# Fitting a nanobody to a putative pyridoxamine 5'-phosphate oxidase domain

How does a binder cover a patch of nonpolar side chains while also accommodating the backbone polar groups and charges around it? That is the problem posed by this site on a pyridoxamine 5'-phosphate oxidase putative domain-containing protein from Chloroflexota. All structures and outcomes here are computed predictions, untested by experiment.

Target sequence: MLNRLRERLTDLLAHQNVCIFSANEPGGASGGGVWAVPVRYHSHGLAVDCLVPRWADASFYLEQNPQVLLIIRSSDGVPLRWLQYRGRAHILPAPDWPELLPKEDAQTPPETRYLAVRIQPTRIDLIDEAKGWGVLESLEF

Starting nanobody: DVQLQESGGGLVQAGGSLRLSCAASGSTSGIFAMGWWRQAPGKEREFVARIDIRGSTKLADSVKGRFTISIDSAENTLALQMNRLKPEDTAVYYCFAYEFDDYWGQGTQVTVSS

Modelled complex:
């Protein structure tokens, strides 16, 4: 049962490449908030590496609180599948850019535009509409 | 896809002002942020300013107080007002738009003479 869920989550992650990356924003108008940005990601089993724009100030938020939520939807498919992917973020100091962004233009090196942020999952919730309305499947780590 | 067209570059004396514009066309409804990067000869491209869909702005420290970024949503046009220009602001300025990936304009030259 859990091995099959792990395989399905791994497959779903490998077949998508974008998500909504969200983190905790300290000191908002109500004493905190949620900061979010759409990003491209690359999966490694159940872990993902997110390409977060350097101008988005993610390093500040993640140093304060490394807990993140990713929203990942299946692309264009019917039935709809999507994940609430909770994890801890780690900024990679020396990313393998050719692996993360093959075929980059040499004039705009990716390290000048992006932070590579590895997310280790703590909980993944899958909503798969093919399993029927209201069915939620969860993996905790 | 998003297409970006810059304008407003040119030659200006130190202390002067320029206003850069960037018109966005194509599939623009998904743009999360727009902004400017610049590249001086022999240097890496560096961030200048961005504005996001909430209207929140960020400017590089080297231009804070001198540059202002804005969007004219009726014209779908990004602007960069550059005041008190210095010779070190000399660069090619690139407009960018961000969705899940970057879209870039062709660049416009700004030259600040002393």
């Amino acid at each position: 049962m859990l091995n099959r869920l792990r395989e399905r989550l791994t497959d779903l992650l490998a077949h998508q490449n974008v998500c909504i990356f969200s983190a905790n924003e300290p000191g908002g108008a109500s004493g905190g908030g949620v900061w979010a940005v759409p990003v491209r990601y690359h999966s490694h089993g159940l872990a993902v590496d997110c390409l977060v724009p350097r101008w988005a100030d993610a390093s500040f938020y993640l140093e304060q609180n490394p807990q993140v939520l990713l929203i990942i939807r299946s692309s264009d498919g019917v039935p709809l599948r999507w994940l609430q992917y909770r994890g801890r973020a780690h900024i990679l100091p020396a990313p393998d850019w050719p692996e993360l962004l093959p075929k980059e233009d040499a004039q705009t090196p990716p390290e000048t535009r992006y932070l590579a942020v590895r997310i280790q999952p703590t909980r993944i919730d899958l909503i798969d509409e093919a399993k029927g309305w209201g069915v939620l499947e969860s993996l905790e780590f | 896809d998003v297409q970006l067209q810059e304008s407003g570059g040119g030659l200006v004396q130190a202390g002067g002002s320029l206003r850069l514009s960037c018109a966005a066309s194509g599939s623009t409804s998904g743009i999360f942020a727009m902004g400017w990067w610049r590249q001086a000869p022999g240097k890496e491209r560096e961030f200048v300013a961005r504005i996001d869909i909430r209207g929140s702005t960020k400017l590089a420290d080297s231009v804070k107080g001198r540059f202002t970024i804005s969007i004219d949503s009726a014209e779908n046009t990004l602007a960069l007002q550059m005041n008190r220009l210095k010779p070190e602001d000399t660069a090619v300025y690139y407009c960018f738009a961000y969705e899940f990936d970057d879209y870039w304009g062709q660049g416009t030259q700004v030259t600040v003479s002393s």

Numbering runs sequentially along each chain and follows no antibody scheme. In the starting model, the binder lies against target Trp55 and a strand carrying Val37, Pro38 and Val39, and forms salt bridges with target Arg40, Asp57 and Arg113. Each candidate is made from, and compared with, the best design so far, called the parent. All substitutions are in the binder.

## CDR1 and the surface around target Trp55

Q: Suppose Phe32 to Met is introduced into CDR1. What happens to binding?

A: It is predicted to weaken, so the parent stays. Phe32 rests against target Val37, Pro38 and Trp55, whereas Met reaches only Pro38. Among other shifts, binder Arg54 gains a salt bridge to target Glu25, but binder Phe47 loses touch with Trp55. A flexible chain probably covers this patch less well than a flat ring.

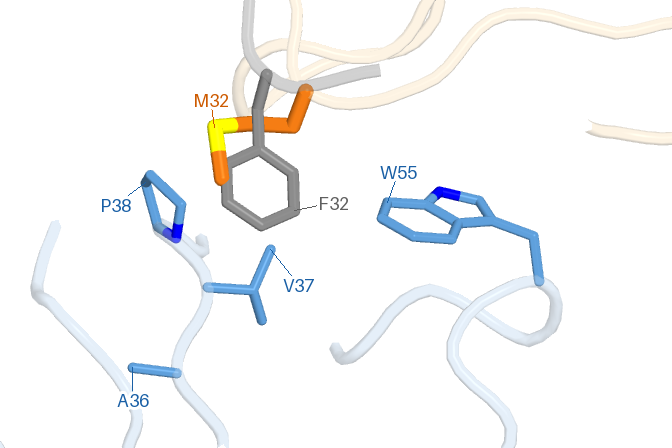
Phe32 to Met, with the old side chain gray, the new one orange, and target Ala36, Val37, Pro38 and Trp55 blue. The close-ups each come from a single predicted structure, whose polar contacts are dashed; the text counts only contacts that most of the models share.

Q: Does the nanobody bind better with Ala33 to Gly?

A: No, it is predicted to bind far worse. The methyl group of Ala33 touches target Trp55, and without it no reliable complex emerges. Gly may both leave a gap and loosen CDR1.

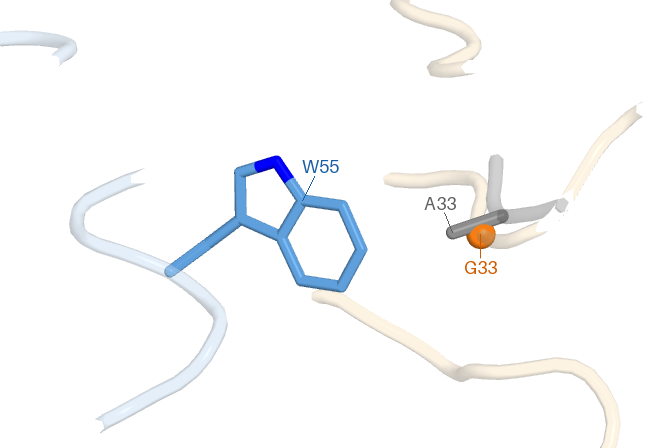
Ala33 to Gly beside target Trp55.

Q: Is there any binding benefit from Phe32 to Pro with Arg50 to Asp?

A: None; the pair is a large predicted liability, and the binder's placement becomes uncertain. Besides the ring at 32, it removes a CDR2 arginine that lies against target Trp55 and hydrogen-bonds to its backbone. Asp would also put negative charge near target Asp57. Either substitution could be responsible.

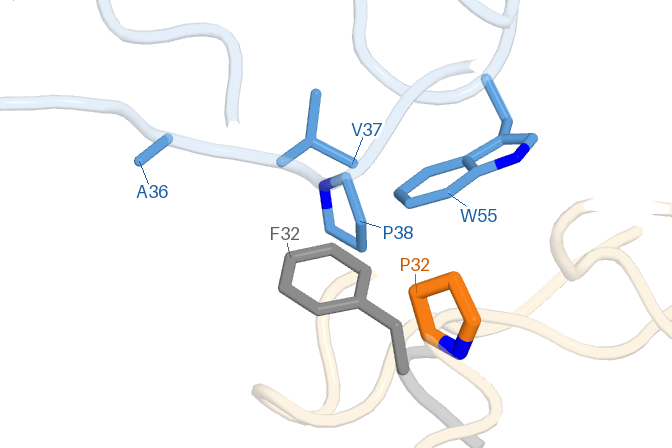
Phe32 to Pro beside target Ala36, Val37, Pro38 and Trp55.

## CDR3 and its neighbours in CDR2

Q: What would Glu99 to Met do to binding?

A: The prediction shows little change, and Glu stays. Glu99 only grazes target Pro38, and Met finds no lasting contact, so little seems to be gained or lost.

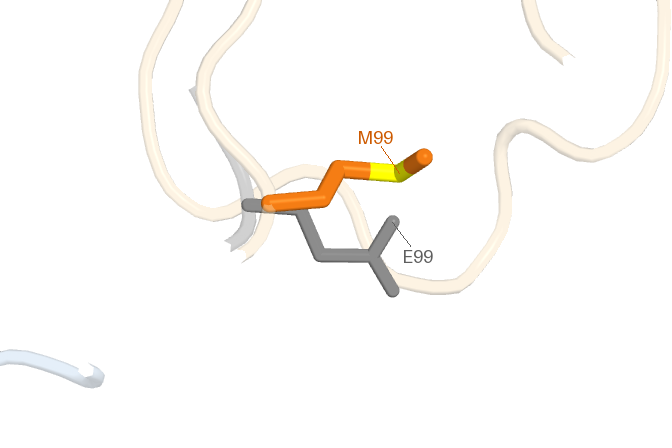
Glu99 to Met, with no target residue close enough to be drawn.

Q: Is binding better with Tyr98 to Val and Asp101 to Trp?

A: No, it is computed to be much worse, with no dependable binding arrangement. Tyr98 touches target Pro38, Pro53 and Trp55 and hydrogen-bonds to the Pro38 backbone, while Asp101 pairs with target Arg40. Val lacks the reach and the hydroxyl, and Trp lacks the charge, but their effects cannot be separated here.

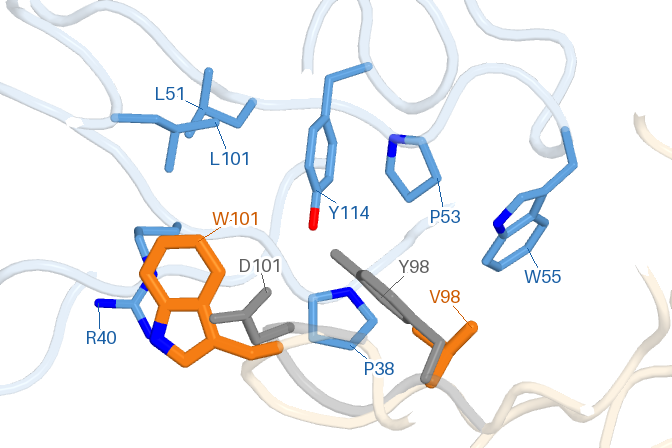
Tyr98 to Val and Asp101 to Trp, laid onto the parent's pose near target Pro38, Arg40, Pro53 and Trp55.

Q: Does any benefit come from Tyr98 to Ser with Asp102 to Pro?

A: No, predicted binding falls sharply, and no clear complex forms. Ser keeps a hydroxyl but is probably too short to put it where Tyr does. Pro gives up Asp102's salt bridge to target Arg113 and hydrogen bond to target Tyr114, and may distort the loop. Both could contribute.

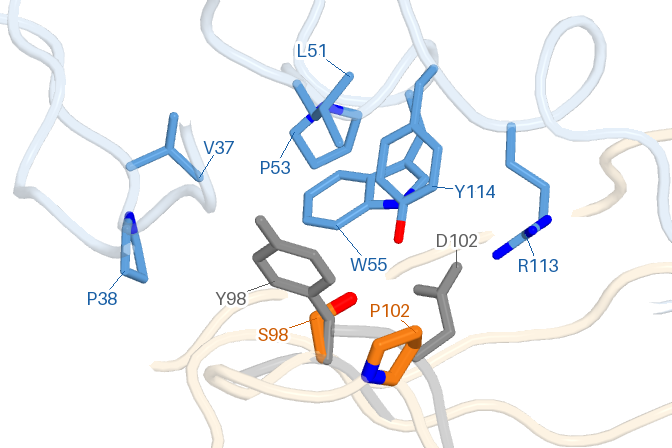
Tyr98 to Ser and Asp102 to Pro, laid onto the parent's pose near target Pro38, Trp55, Arg113 and Tyr114.

Q: Suppose Arg50 to His and Phe96 to Leu are made together. What follows?

A: Binding is expected to weaken greatly. Both original residues press against target Trp55, and the candidate cannot be placed with confidence. Two smaller side chains may enclose that indole less completely, though neither is tested alone.

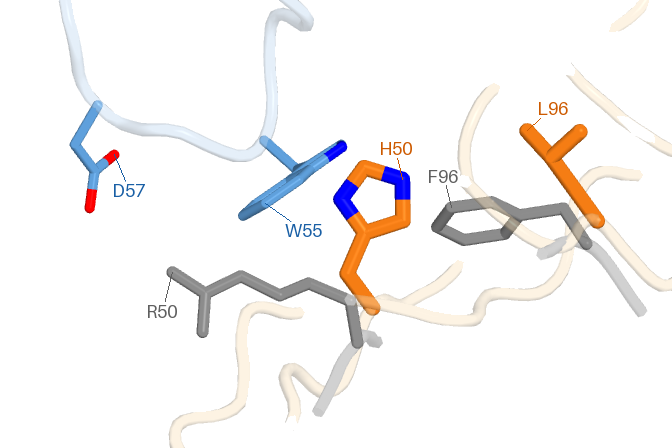
Arg50 to His and Phe96 to Leu beside target Trp55 and Asp57.

Q: Does Tyr98 to Asn, on its own, improve binding?

A: No, modelled binding is far worse, with no settled position on the target. Asn can form hydrogen bonds, but it has no ring to span target Pro38, Pro53 and Trp55. Polarity alone appears insufficient here.

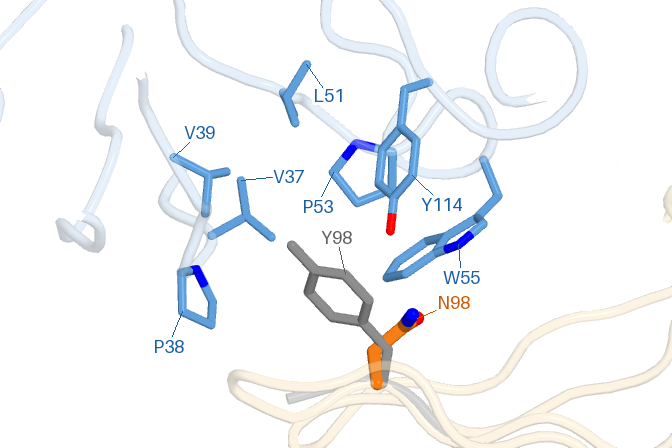
Tyr98 to Asn, laid onto the parent's pose near target Pro38, Pro53 and Trp55.

Q: Is anything gained from Arg50 to Tyr?

A: Nothing; it is a severe predicted liability that leaves the complex poorly defined. A ring might seem a natural partner for target Trp55, but Arg offers both side-chain contact and a hydrogen bond to the backbone, with a positive charge near target Asp57. Tyr probably cannot reproduce that combination.

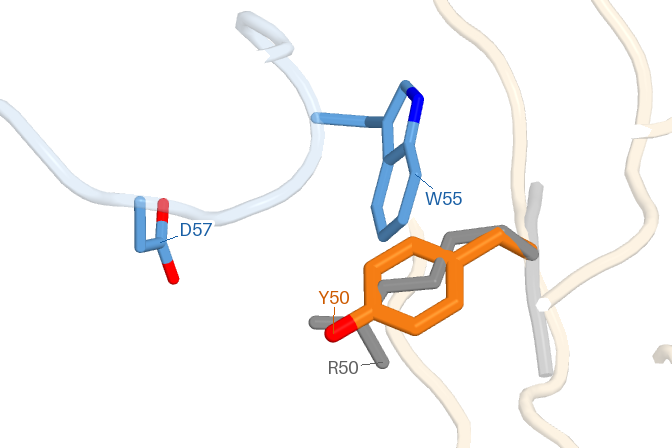
Arg50 to Tyr beside target Trp55 and Asp57.

## Along the target strand at Pro38

Q: What happens to binding if Phe32 to Tyr is introduced?

A: It is predicted to improve, and this candidate becomes the parent. The ring keeps its contacts with target Val37, Pro38 and Trp55, and a hydrogen bond appears to the backbone of target Ala36. The added hydroxyl seems to find a polar partner at no cost in packing.

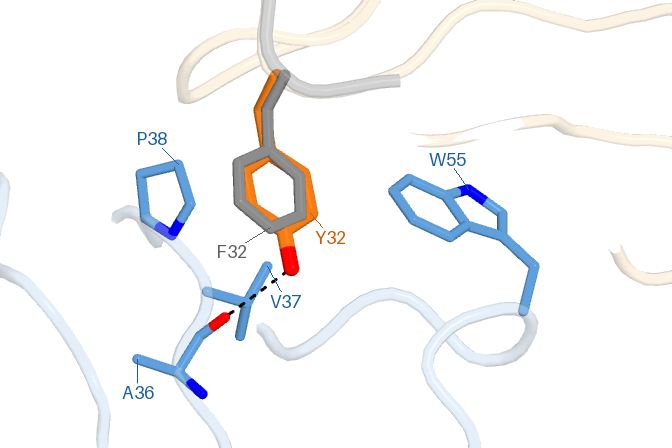
Phe32 to Tyr beside target Ala36, Val37, Pro38 and Trp55.

Q: Does the nanobody bind better with Phe100 to Arg?

A: No, the prediction is far worse and yields no trustworthy placement. Phe100, in CDR3, covers target Val18, Pro38 and Val39. These nonpolar side chains probably offer a charged group nothing in return for the water it must shed.

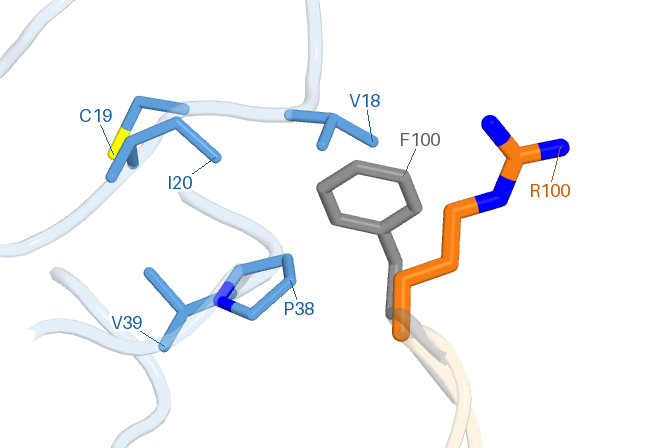
Phe100 to Arg beside target Val18, Ile20, Pro38 and Val39.

Q: Is there any benefit from Tyr32 to Phe with Glu99 to Ala?

A: None; computed binding drops steeply, and the arrangement becomes uncertain. Returning to Phe removes the hydroxyl that bonds to target Ala36. Yet the starting design forms a defined complex with Phe32, which suggests that Ala99 adds to the damage. Glu99's faint contact with target Pro38 does not explain why.

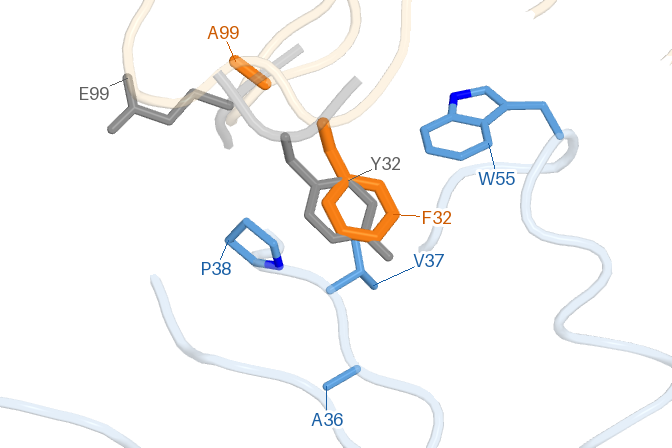
Tyr32 to Phe and Glu99 to Ala beside target Ala36, Val37, Pro38 and Trp55.

## The charged rim and the aromatic centre

Q: Suppose Asp102 to Glu is introduced. How does binding respond?

A: It is predicted to stay about the same, so the parent is kept. Glu preserves the salt bridge to target Arg113 and the hydrogen bond to target Tyr114. Its longer chain also leans on both residues, without evident advantage.

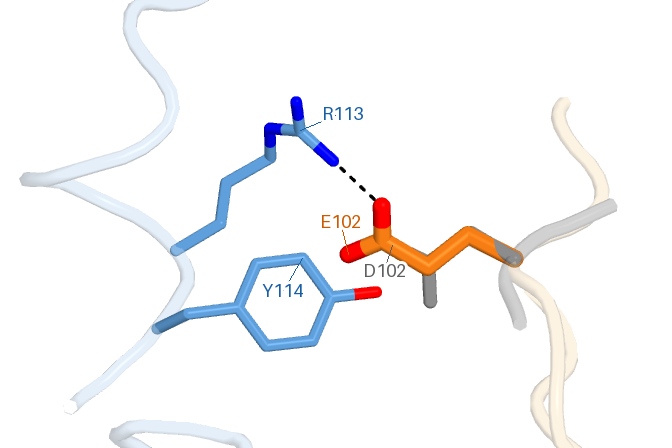
Asp102 to Glu beside target Arg113 and Tyr114.

Q: Is binding better with Tyr98 to Thr?

A: No, it is expected to be much worse, and no convincing complex appears. Thr carries its hydroxyl on a short, branched side chain, which probably can neither reach the backbone of target Pro38 nor fill the space beside Pro53 and Trp55.

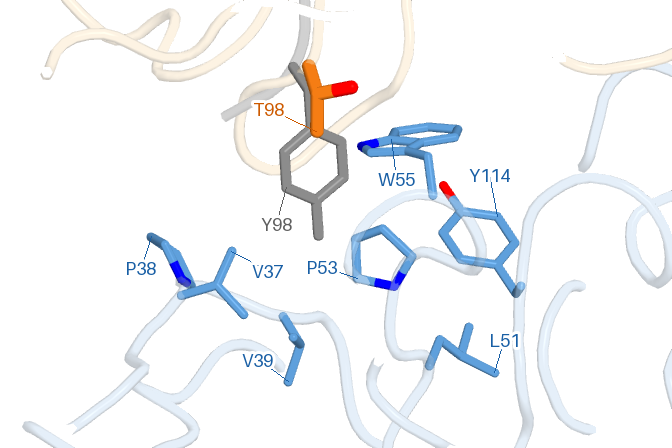
Tyr98 to Thr beside target Pro38, Pro53 and Trp55.

Q: Does any benefit come from Asp101 to Arg with Asp102 to Glu?

A: Yes, a predicted benefit, and both pass into the new parent. Glu102 again engages target Arg113 and Tyr114. Arg101 gives up a salt bridge to lie against target Arg40 despite their like charges, and binder Phe100 gains a backbone hydrogen bond to Arg40.

Since Glu102 alone is neutral, the gain points to Arg101, at least in its company. Arginines can stack, and the new contact and hydrogen bond may outweigh the repulsion.

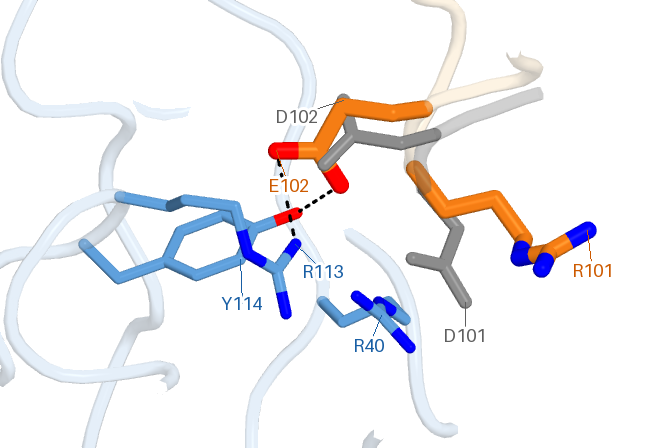
Asp101 to Arg and Asp102 to Glu beside target Arg40, Arg113 and Tyr114.

Q: What would Ile53 to Asn together with Glu99 to Trp do?

A: Modelled binding improves, and both are carried forward. Trp99 settles against target Pro38, which Glu only brushes. Binder Phe100 now also reaches target Ile20, and framework Glu44 meets target Pro109. Binder position 53, in CDR2, makes no persistent contact before or after. The broad indole is thus the more visible explanation, but no candidate isolates it.

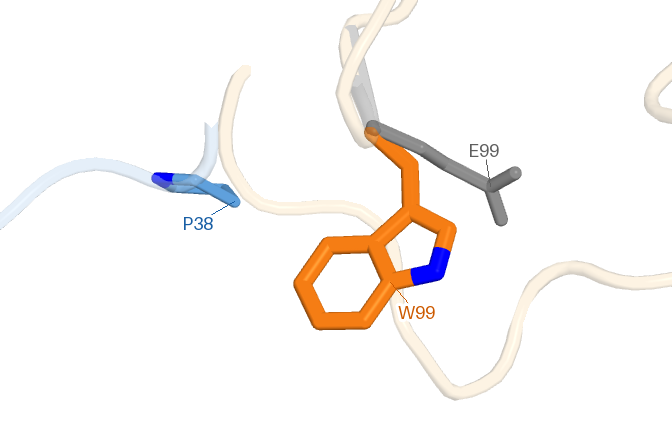
Glu99 to Trp beside target Pro38.

Q: Does the nanobody bind better with Tyr98 to Leu?

A: No, it is predicted to bind far worse, with no reliable orientation. Leu is nonpolar, but it offers neither a flat ring to target Pro53 and Trp55 nor a hydroxyl to the Pro38 backbone. Taken with the other replacements, this suggests that the position needs Tyr's combination of size, shape and hydrogen bonding.

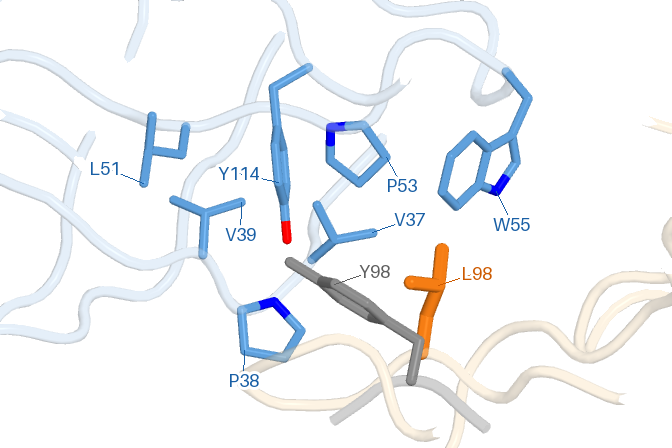
Tyr98 to Leu beside target Pro38, Pro53 and Trp55.

Q: Is there any benefit from Tyr32 to Trp with Lys58 to Arg?

A: Neither benefit nor harm is predicted, and the parent stays. Trp32 keeps Tyr's contacts, including the hydrogen bond to target Ala36, and adds target Trp35 and Ala56. Arg58, in CDR2, retains the salt bridge to target Asp57 and adds a hydrogen bond to the backbone of target Arg54. The contacts do not explain why these additions bring no net gain.

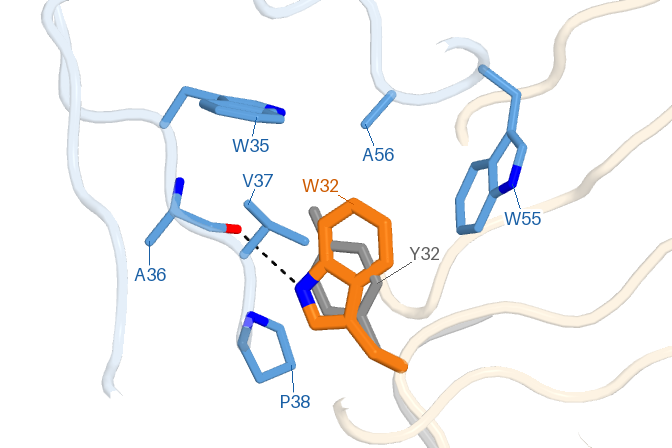
Tyr32 to Trp beside target Trp35, Ala36, Val37, Pro38, Trp55 and Ala56.

## The interface as a whole

The best design carries Phe32 to Tyr, Ile53 to Asn, Glu99 to Trp, Asp101 to Arg and Asp102 to Glu. It is predicted to bind far better than the start, and its interface is modelled with confidence.

Final sequence: DVQLQESGGGLVQAGGSLRLSCAASGSTSGIYAMGWWRQAPGKEREFVARIDNRGSTKLADSVKGRFTISIDSAENTLALQMNRLKPEDTAVYYCFAYWFREYWGQGTQVTVSS

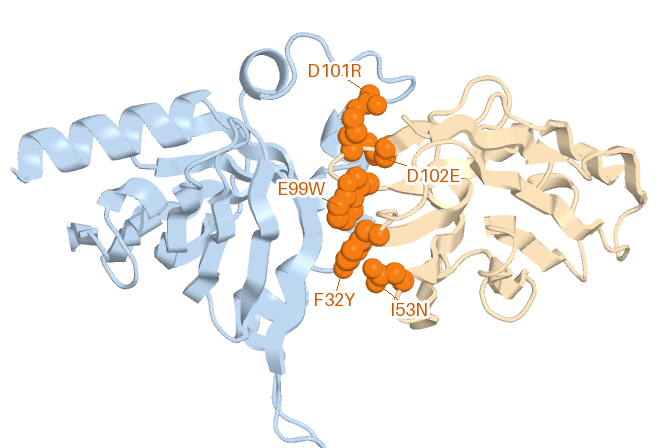
The whole final complex, with the target pale blue, the binder pale orange, and side chains that differ from the start as orange spheres.

The predictions favor a binder that covers target Pro38 and Trp55 with rings while hydrogen-bonding to the nearby backbone. That means Tyr at binder position 98 and an aromatic hydrogen-bond donor at 32. Binder Ala33 and Arg50 are worth keeping against Trp55, where Phe47 and Phe96 also sit, and Phe100 suits the nonpolar patch at target Val18 and Val39.

Around this centre, the favored designs have an acid at 102 facing target Arg113 and Tyr114, and a positive side chain at 58 facing target Asp57. They also have Arg101, favored alongside Glu102 despite the neighbouring positive charge, and Trp99, favored together with Asn53.

The predictions argue against smaller side chains at 98, whether polar or nonpolar, and against losing the ring at 32, putting Gly at 33, replacing Arg50 or bringing Arg into the nonpolar contact at 100.